# Antibody variants against archaeal ribosomal protein eS17

A helical glutamine, touched by both chains of the starting antibody Fv, marks this site on the archaeal small ribosomal subunit protein eS17. Every structure and binding effect described here comes from a computational prediction rather than a measurement.

Target: MGNIRSQKIKRTSKELVAKYHQHLSTDFDKNKILVNKLTNVGSKRMRNRIAGYVTRIMVQIKDGKVQVIEKLAVGGATQFK

Starting Fv: VH: EVQLVESGGGLVQPGGSLRLSCAASGFTFSDYNISWVRQAPGKGLEWVSVIGKFGSIYYADSVKGRFTISRHNSKNTLYLQMNSLRAEDTAVYYCARMEFTDSVWGQGTTVTVSS VL: DIVMTQSPSFLSASVGDRVTITCRASQGIIALLAWYQQKPGKAPKLLIYAGDNLYSGVPSRFSGSGSGTEFTLTISSLQPEDFATYYCQQSTLSPRVTFGQGTKLEIK

Co-folded model of the target and the binder:
């Protein structure tokens, strides 16, 4: 049960970053507002866990540890370094 | 205090060139998407160009091929190089940091393209 | 691109009136629509973010609502200082943004 929810959180968070990284930041409280607007996950607990994982990914991107996905759902053809 | 200050506006003839600057202070410039937005006299706001925090660059169709956005992160400065200027480019040009929960705008710099 | 159309383009109203301004998108947008107020000679100021969130320091008479392709800005009791031009702004294709054409509000 926990593994199924954890995999859903991880998948959803990666999809949000891939589509919306230009709106996302390293600020959890701002990202939580976005997650609440952009997902149809009913549980507040799961939305907060998604926001936490999204924030962690965004910190890794800022720190150069993870690259942003090259092709975005929104208009992007730009390479990130 | 977070600030954006535009400069470089002026009077230029059609076909001419002009470079606008936007000086940022009070925040880490490279962490944000920064746009140029213009407003022709008596008209509405028109988004012109953006340089994204991940390096992506986009232009409005009306300026593609004529305008070039760039930035110098160590100087906290955004630029807009405007070539082949036309009368319809006459506007106040704003530099803007637009986030989904906040926005910061400069005072604008005026570009007039006239014979 | 996504075209944002505001209605009305021009509105005249009296102090104390309830005013509604509509912004329609040419296709569905995410609920990150913003509303801005602009007074003559000044840069725009953010009023509403993410469709319905009141920006800090903005009077509570301002409210936003809507989803999909239609969004509204409401001023529940118009004040003399509310005369301005109002713009909606969407950012579905971030980092690109699109503004509506504006609604000029005059106080009778």
């Amino acid at each position: 049960m926990g593994n199924i929810r954890s995999q859903k959180i991880k998948r959803t968070s990666k999809e949000l970053v891939a589509k919306y990284h230009q709106h996302l930041s390293t600020d959890f409280d701002k990202n939580k507002i976005l997650v609440n607007k952009l997902t149809n996950v009913g549980s507040k607990r799961m939305r907060n866990r998604i926001a936490g994982y999204v924030t962690r990914i965004m910190v890794q991107i800022k720190d150069g540890k993870v690259q942003v996905i090259e092709k975005l759902a929104v208009g992007g053809a730009t390479q990130f370094k | 205090e977070v600030q954006l200050v535009e400069s470089g506006g002026g009077l230029v003839q059609p076909g001419g060139s002009l470079r606008l600057s936007c000086a940022a202070s009070g925040f880490t410039f490279s962490d944000y998407n920064i746009s140029w937005v213009r407003q022709a006299p008596g008209k509405g706001l028109e988004w012109v160009s953006v340089i994204g925090k991940f390096g992506s660059i986009y232009y409005a169709d009306s300026v593609k091929g004529r305008f070039t956005i760039s930035r110098h992160n160590s100087k906290n400065t955004l630029y807009l190089q405007m070539n082949s200027l036309r009368a319809e480019d006459t506007a106040v040009y704003y530099c803007a940091r637009m986030e989904f929960t906040d926005s910061v705008w400069g005072q604008g710099t005026t570009v007039t393209v006239s014979s | 691109d996504i075209v944002m159309t505001q209605s009305p383009s021009f509105l005249s109203a009296s102090v104390g009136d309830r005013v509604t301004i509509t912004c329609r998108a040419s296709q569905g947008i995410i609920a990150l629509l913003a509303w801005y107020q602009q007074k003559p000679g000044k840069a725009p100021k953010l009023l509403i973010y993410a469709g319905d969130n009141l920006y800090s320091g903005v009077p509570s008479r301002f409210s936003g609502s809507g989803s999909g392709t239609e969004f509204t800005l409401t001023i529940s009791s118009l004040q003399p200082e509310d005369f301005a031009t109002y713009y909606c702004q969407q950012s579905t294709l971030s980092p690109r943004v699109t503004f509506g054409q504006g609604t000029k509000l005059e106080i009778k």

Numbering is sequential along each chain. Binder residues carry the prefix VH or VL, and unprefixed residues belong to the target. Initially, CDR-H1 and CDR-H2 surround the glutamine, Q22, while CDR-H3 meets K30, I33 and L34. The VL loops cover Y20, H23, K37 and L38. Each variant is compared with the parent sequence, the best design up to that point.

## VL Y49W and VL D52S

VL Y49W with VL D52S leaves predicted binding about the same, and the parent sequence stays. The framework tryptophan rests against I33, which the tyrosine only grazes. In CDR-L2, a hydrogen bond to K37 replaces the salt bridge. The pose shifts, and added packing may offset the lost charge pair.

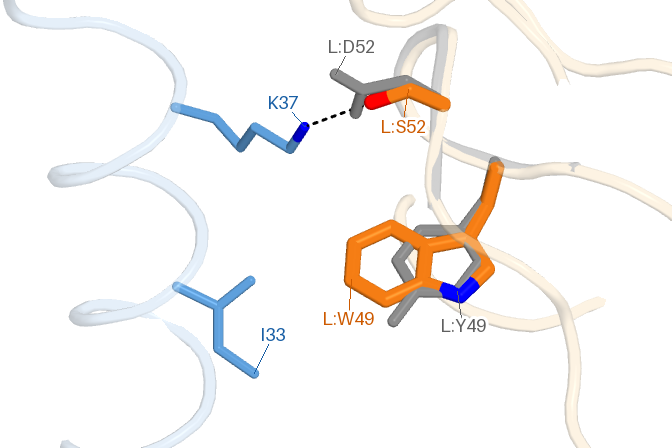
VL D52S and VL Y49W are shown near I33 and K37, with the old binder overlaid on the new pose, old side chains gray, new ones orange and target residues blue. Each close-up shows one of several predicted models, with close polar atoms joined by dashes; the text follows the consensus of the predictions, so the two can differ.

## VH G52L and VH F100Y

The calculation disfavors VH G52L with VH F100Y. The tyrosine keeps the phenylalanine's contacts with I33 and L34. The leucine adds CDR-H2 bulk against Q22, but the pose moves and VH K53, VH F54 and VH S56 lose contacts with that glutamine, suggesting crowding.

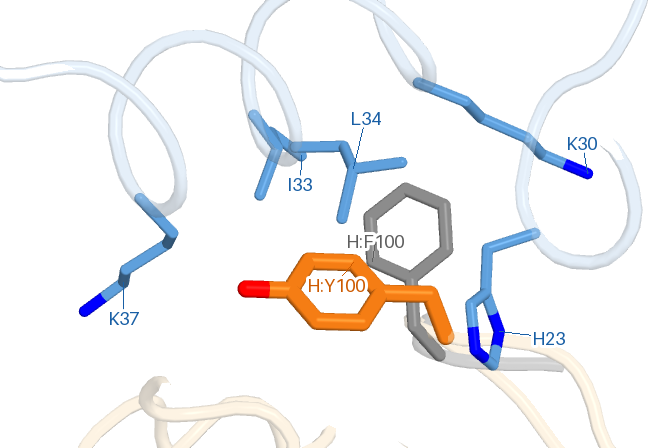
VH F100Y is shown with H23, K30, I33, L34 and K37.

## VH T101S

VH T101S gives a better predicted binder and becomes the parent sequence. This CDR-H3 threonine brushes K30 and I33, and the serine brushes only K30. As the pose adjusts, VL I30 gains packing on H23 and VL S91 loses a hydrogen bond to it. These contacts do not clearly explain the gain.

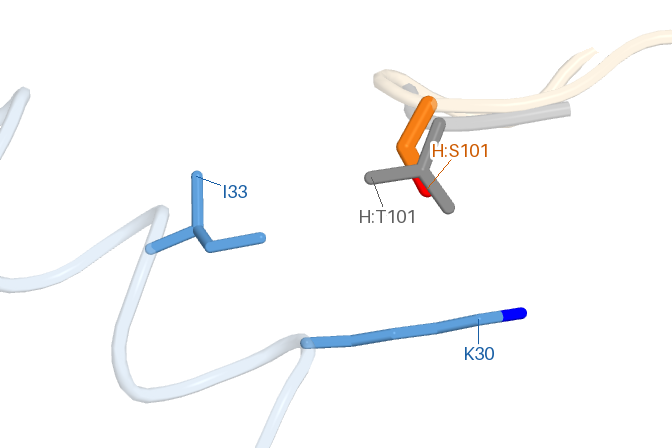
VH T101S is shown beside K30 and I33.

## VH F100W, VL A50S and VL P95N

Combining VH F100W, VL A50S and VL P95N yields a poorer predicted binder. The tryptophan retains I33 and L34 but trades K30 for K37. VL S50 lacks the alanine's backbone hydrogen bond to K37, and VL N95 gives up the proline's packing on Q22. The shifted pose also breaks the salt bridge from VH E99 to K30, so several losses may contribute.

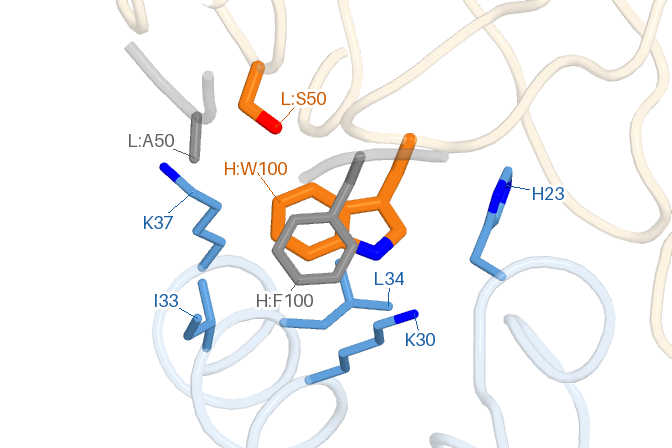
VH F100W and VL A50S are shown with H23, K30, I33, L34 and K37.

## VH F54S and VL S94Q

VH F54S with VL S94Q is disfavored by the calculation. The CDR-H2 phenylalanine lies against H21, Q22 and I61, whereas the small, polar serine only skims H21 and E70. In CDR-L3, the glutamine loses the serine's packing on H23. Removing the ring's nonpolar surface is a plausible cost, although the pose also changes.

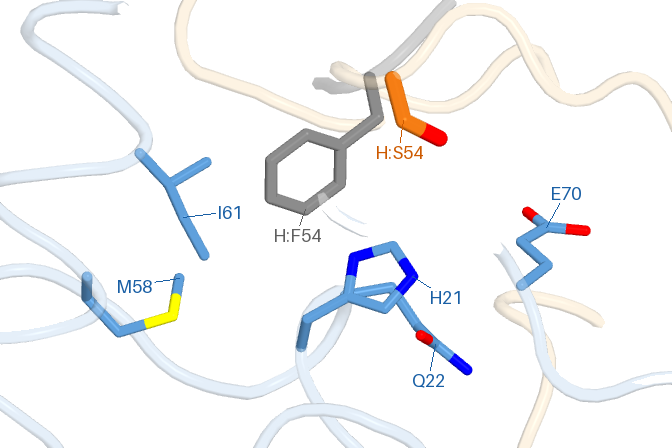
VH F54S is shown with H21, Q22, M58, I61 and E70.

## VH E99D and VL P95G

The calculation favors VH E99D with VL P95G, and both enter the parent sequence. The shorter CDR-H3 acid loses the salt bridge to K30, and the CDR-L3 glycine loses the packing on Q22. In the new pose, VL N53 hydrogen-bonds to K37, VL L93 meets K19, and the VL T92 backbone bonds to H23 as other H23 contacts lapse. This rearrangement may outweigh the losses, but neither mutation is tested alone.

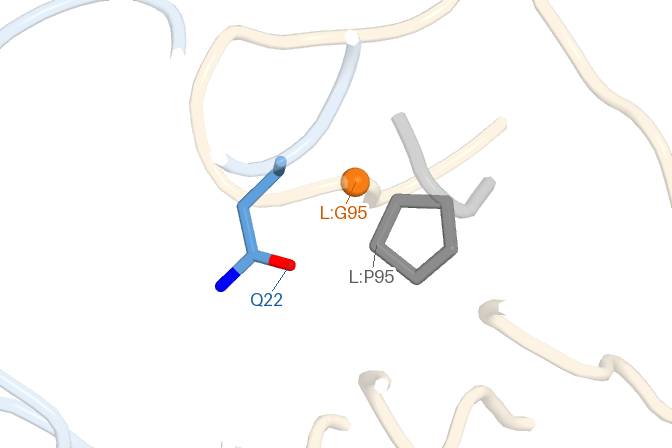
VL P95G is shown next to Q22.

## VH S56G, VH F100Y and VL T92S

The variant with VH S56G, VH F100Y and VL T92S is a poorer predicted binder. Glycine removes the serine's hydrogen bond to Q22. The tyrosine bonds to the K30 backbone but leaves I33, while VL S92 preserves the backbone bond to H23. VL N53 also releases K37, and the one new bond apparently fails to compensate.

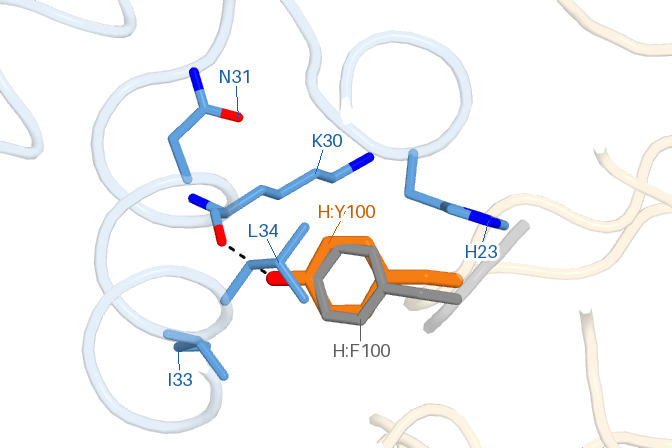
VH F100Y is shown with H23, K30, N31, I33 and L34.

## VL A31P, VL N53Y and VL L93S

Together, VL A31P, VL N53Y and VL L93S make a better predicted binder, which becomes the parent sequence. The CDR-L1 proline packs against K37 and L38, where alanine has no stable contact. The CDR-L2 tyrosine exchanges a hydrogen bond to K37 for packing on I33 and K37. The serine, like the leucine, touches K19 and Y20. Lysine has a long hydrocarbon stem, so fuller nonpolar coverage around K37 may explain the joint gain.

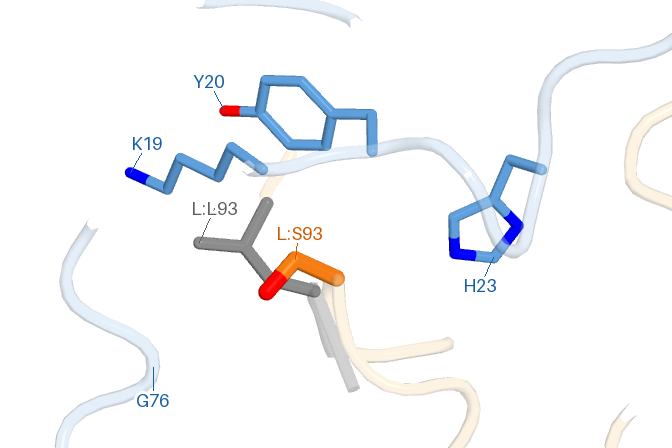
VL L93S is shown with K19, Y20, H23 and G76.

## VL S94Q

VL S94Q alone makes no appreciable difference to predicted binding and is not kept. Both side chains only graze Q22. This points toward VH F54S as the cause of the earlier paired loss, although the parent sequence has since changed.

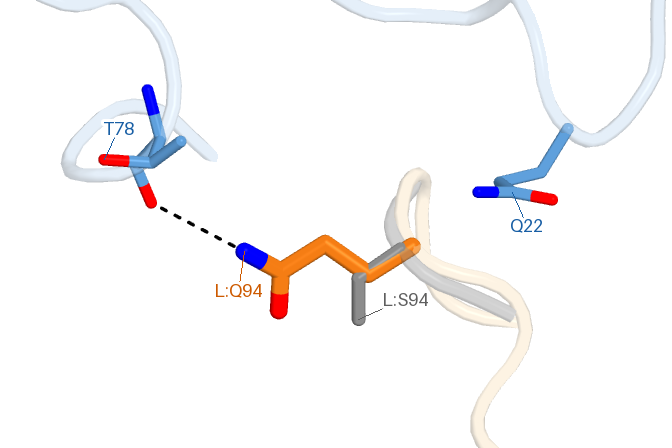
VL S94Q is shown with Q22 and T78.

## VL L32F, VL S93P and VL G95P

VL L32F, VL S93P and VL G95P produce a far poorer predicted binder. The CDR-L1 phenylalanine adds L38 to the leucine's contacts with H23 and L34, and VL P95 regains Q22. However, VL P93 leaves K19 and Y20, and the VL T92 backbone bond to H23 disappears. Two prolines may constrain CDR-L3 into a less suitable shape.

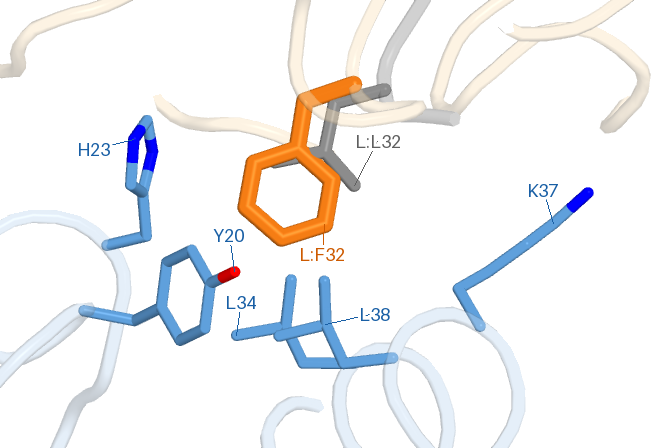
VL L32F is shown with Y20, H23, L34, K37 and L38.

## VH Y58I, VL Y53I and VL G95N

With VH Y58I, VL Y53I and VL G95N, predicted binding holds roughly level, and the parent sequence is retained. Neither residue at VH position 58 contacts the target consistently. VL I53 keeps K37 but loses I33, while VL N95 settles against H23 and VH F54 gains I69. These changes may balance.

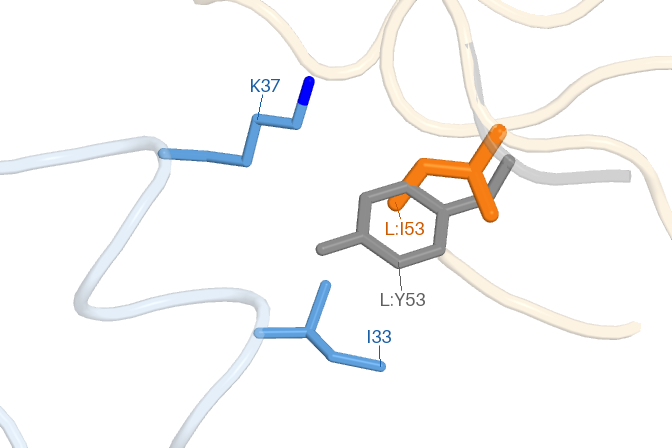
VL Y53I is shown beside I33 and K37.

## VH F54R, VH S56N and VH S101I

The calculation disfavors the combination of VH F54R, VH S56N and VH S101I. Arginine keeps only I61 of the ring's partners H21, M58 and I61. The asparagine packs on Q22 but directs its hydrogen bond to E70 instead. The isoleucine presses against K30, and VH D99 forms a salt bridge with that lysine. These additions may not repay the loss of aromatic packing.

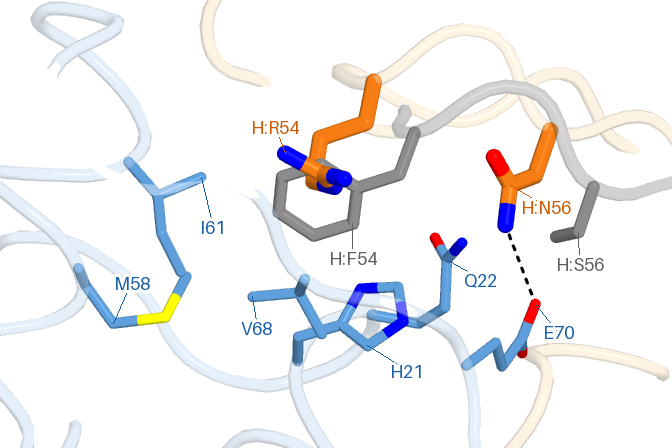
VH F54R and VH S56N are shown with H21, Q22, M58, I61, V68 and E70.

## VH K53R, VH F100V and VL L32F

A poorer predicted binder results from VH K53R, VH F100V and VL L32F. The CDR-H2 arginine keeps the hydrogen bond to the L24 backbone and adds one to the H21 backbone, but no longer lies against Q22. Valine reaches only L34, leaving K30 and I33, plausibly because it is too small. VL F32 spreads onto Y20 and L38, while VL S93 loses K19.

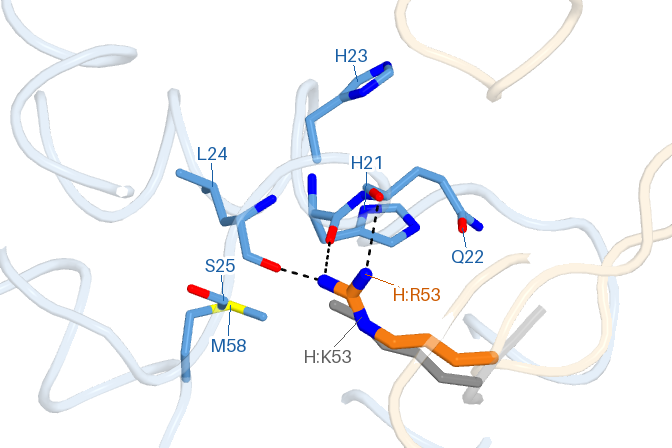
VH K53R is shown with H21, Q22, H23, L24, S25 and M58.

## VH F100K and VL S93V

VH F100K with VL S93V fares worse in the calculation. The valine preserves contact with K19 and Y20, but the lysine retains only L34 of the ring's three partners. VH R97 also comes close to K30. Lost packing and repulsion between positive charges are likely contributors.

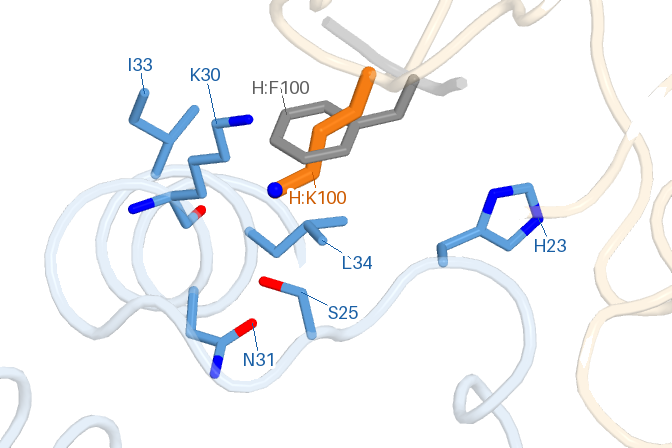
VH F100K is shown with H23, S25, K30, N31, I33 and L34.

## VH D31Y, VL Y53R and VL S94A

The calculation is essentially indifferent to VH D31Y, VL Y53R and VL S94A, so none is carried forward. The CDR-H1 tyrosine replaces a salt bridge to K62 with packing. The arginine holds I33 but loses K37, and the alanine, like the serine, just brushes Q22. The K62 charge pair therefore seems replaceable in this setting.

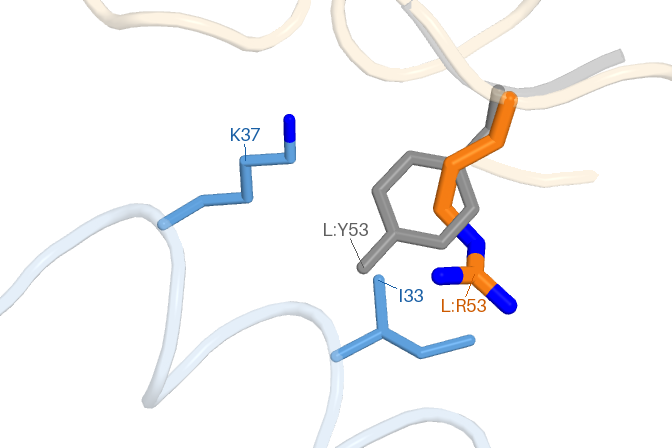
VL Y53R is shown beside I33 and K37.

## VL L32H

VL L32H on its own is a poorer predicted binder. The histidine keeps contact with H23 and adds a hydrogen bond to it, but gives up L34, and VH F100 loses K30. A polar ring appears to suit the space between H23 and L34 less well than leucine.

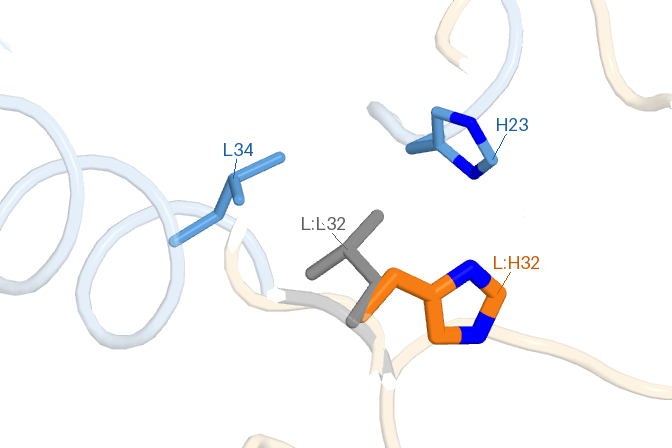
VL L32H is shown with H23 and L34.

## The resulting design

The best design carries VH E99D, VH T101S, VL A31P, VL N53Y, VL L93S and VL P95G. It is a far better predicted binder than the starting Fv, and its interface is modelled with confidence.

Final Fv: VH: EVQLVESGGGLVQPGGSLRLSCAASGFTFSDYNISWVRQAPGKGLEWVSVIGKFGSIYYADSVKGRFTISRHNSKNTLYLQMNSLRAEDTAVYYCARMDFSDSVWGQGTTVTVSS VL: DIVMTQSPSFLSASVGDRVTITCRASQGIIPLLAWYQQKPGKAPKLLIYAGDYLYSGVPSRFSGSGSGTEFTLTISSLQPEDFATYYCQQSTSSGRVTFGQGTKLEIK

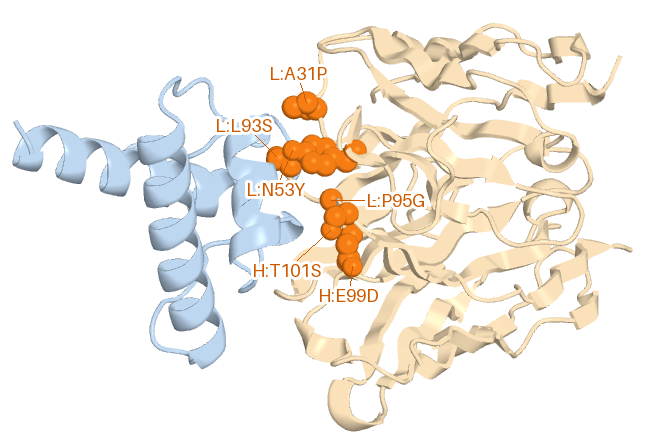
The whole final complex is shown with the target pale blue, the binder pale orange and side chains that differ from the start as orange spheres.

## What the predictions favor

The predictions favor phenylalanine at VH 54, against H21, M58 and I61, and at VH 100, against K30, I33 and L34. Every variant replacing either is disfavored, though always alongside other mutations. Leucine is preferred at VL 32, between H23 and L34, where histidine alone and phenylalanine in combination both fare worse.

Around Q22, the favored design keeps hydrogen bonds from VH N33 and VH S56, lysine at VH 53 bonding to the L24 backbone, and glycine at VH 52. Around K37, it combines the VL D52 salt bridge and VL A50 backbone bond with packing from VL P31 and VL Y53, although VL 52 and VL 53 tolerate some alternatives. Serine is preferred to threonine at VH 101, and VL 94 is permissive.

The calculations argue against paired prolines at VL 93 and VL 95, which accompany the loss of CDR-L3 contacts with K19, Y20 and H23. They also discourage positive side chains in place of the two phenylalanines and, more generally, giving up nonpolar packing for an extra polar contact.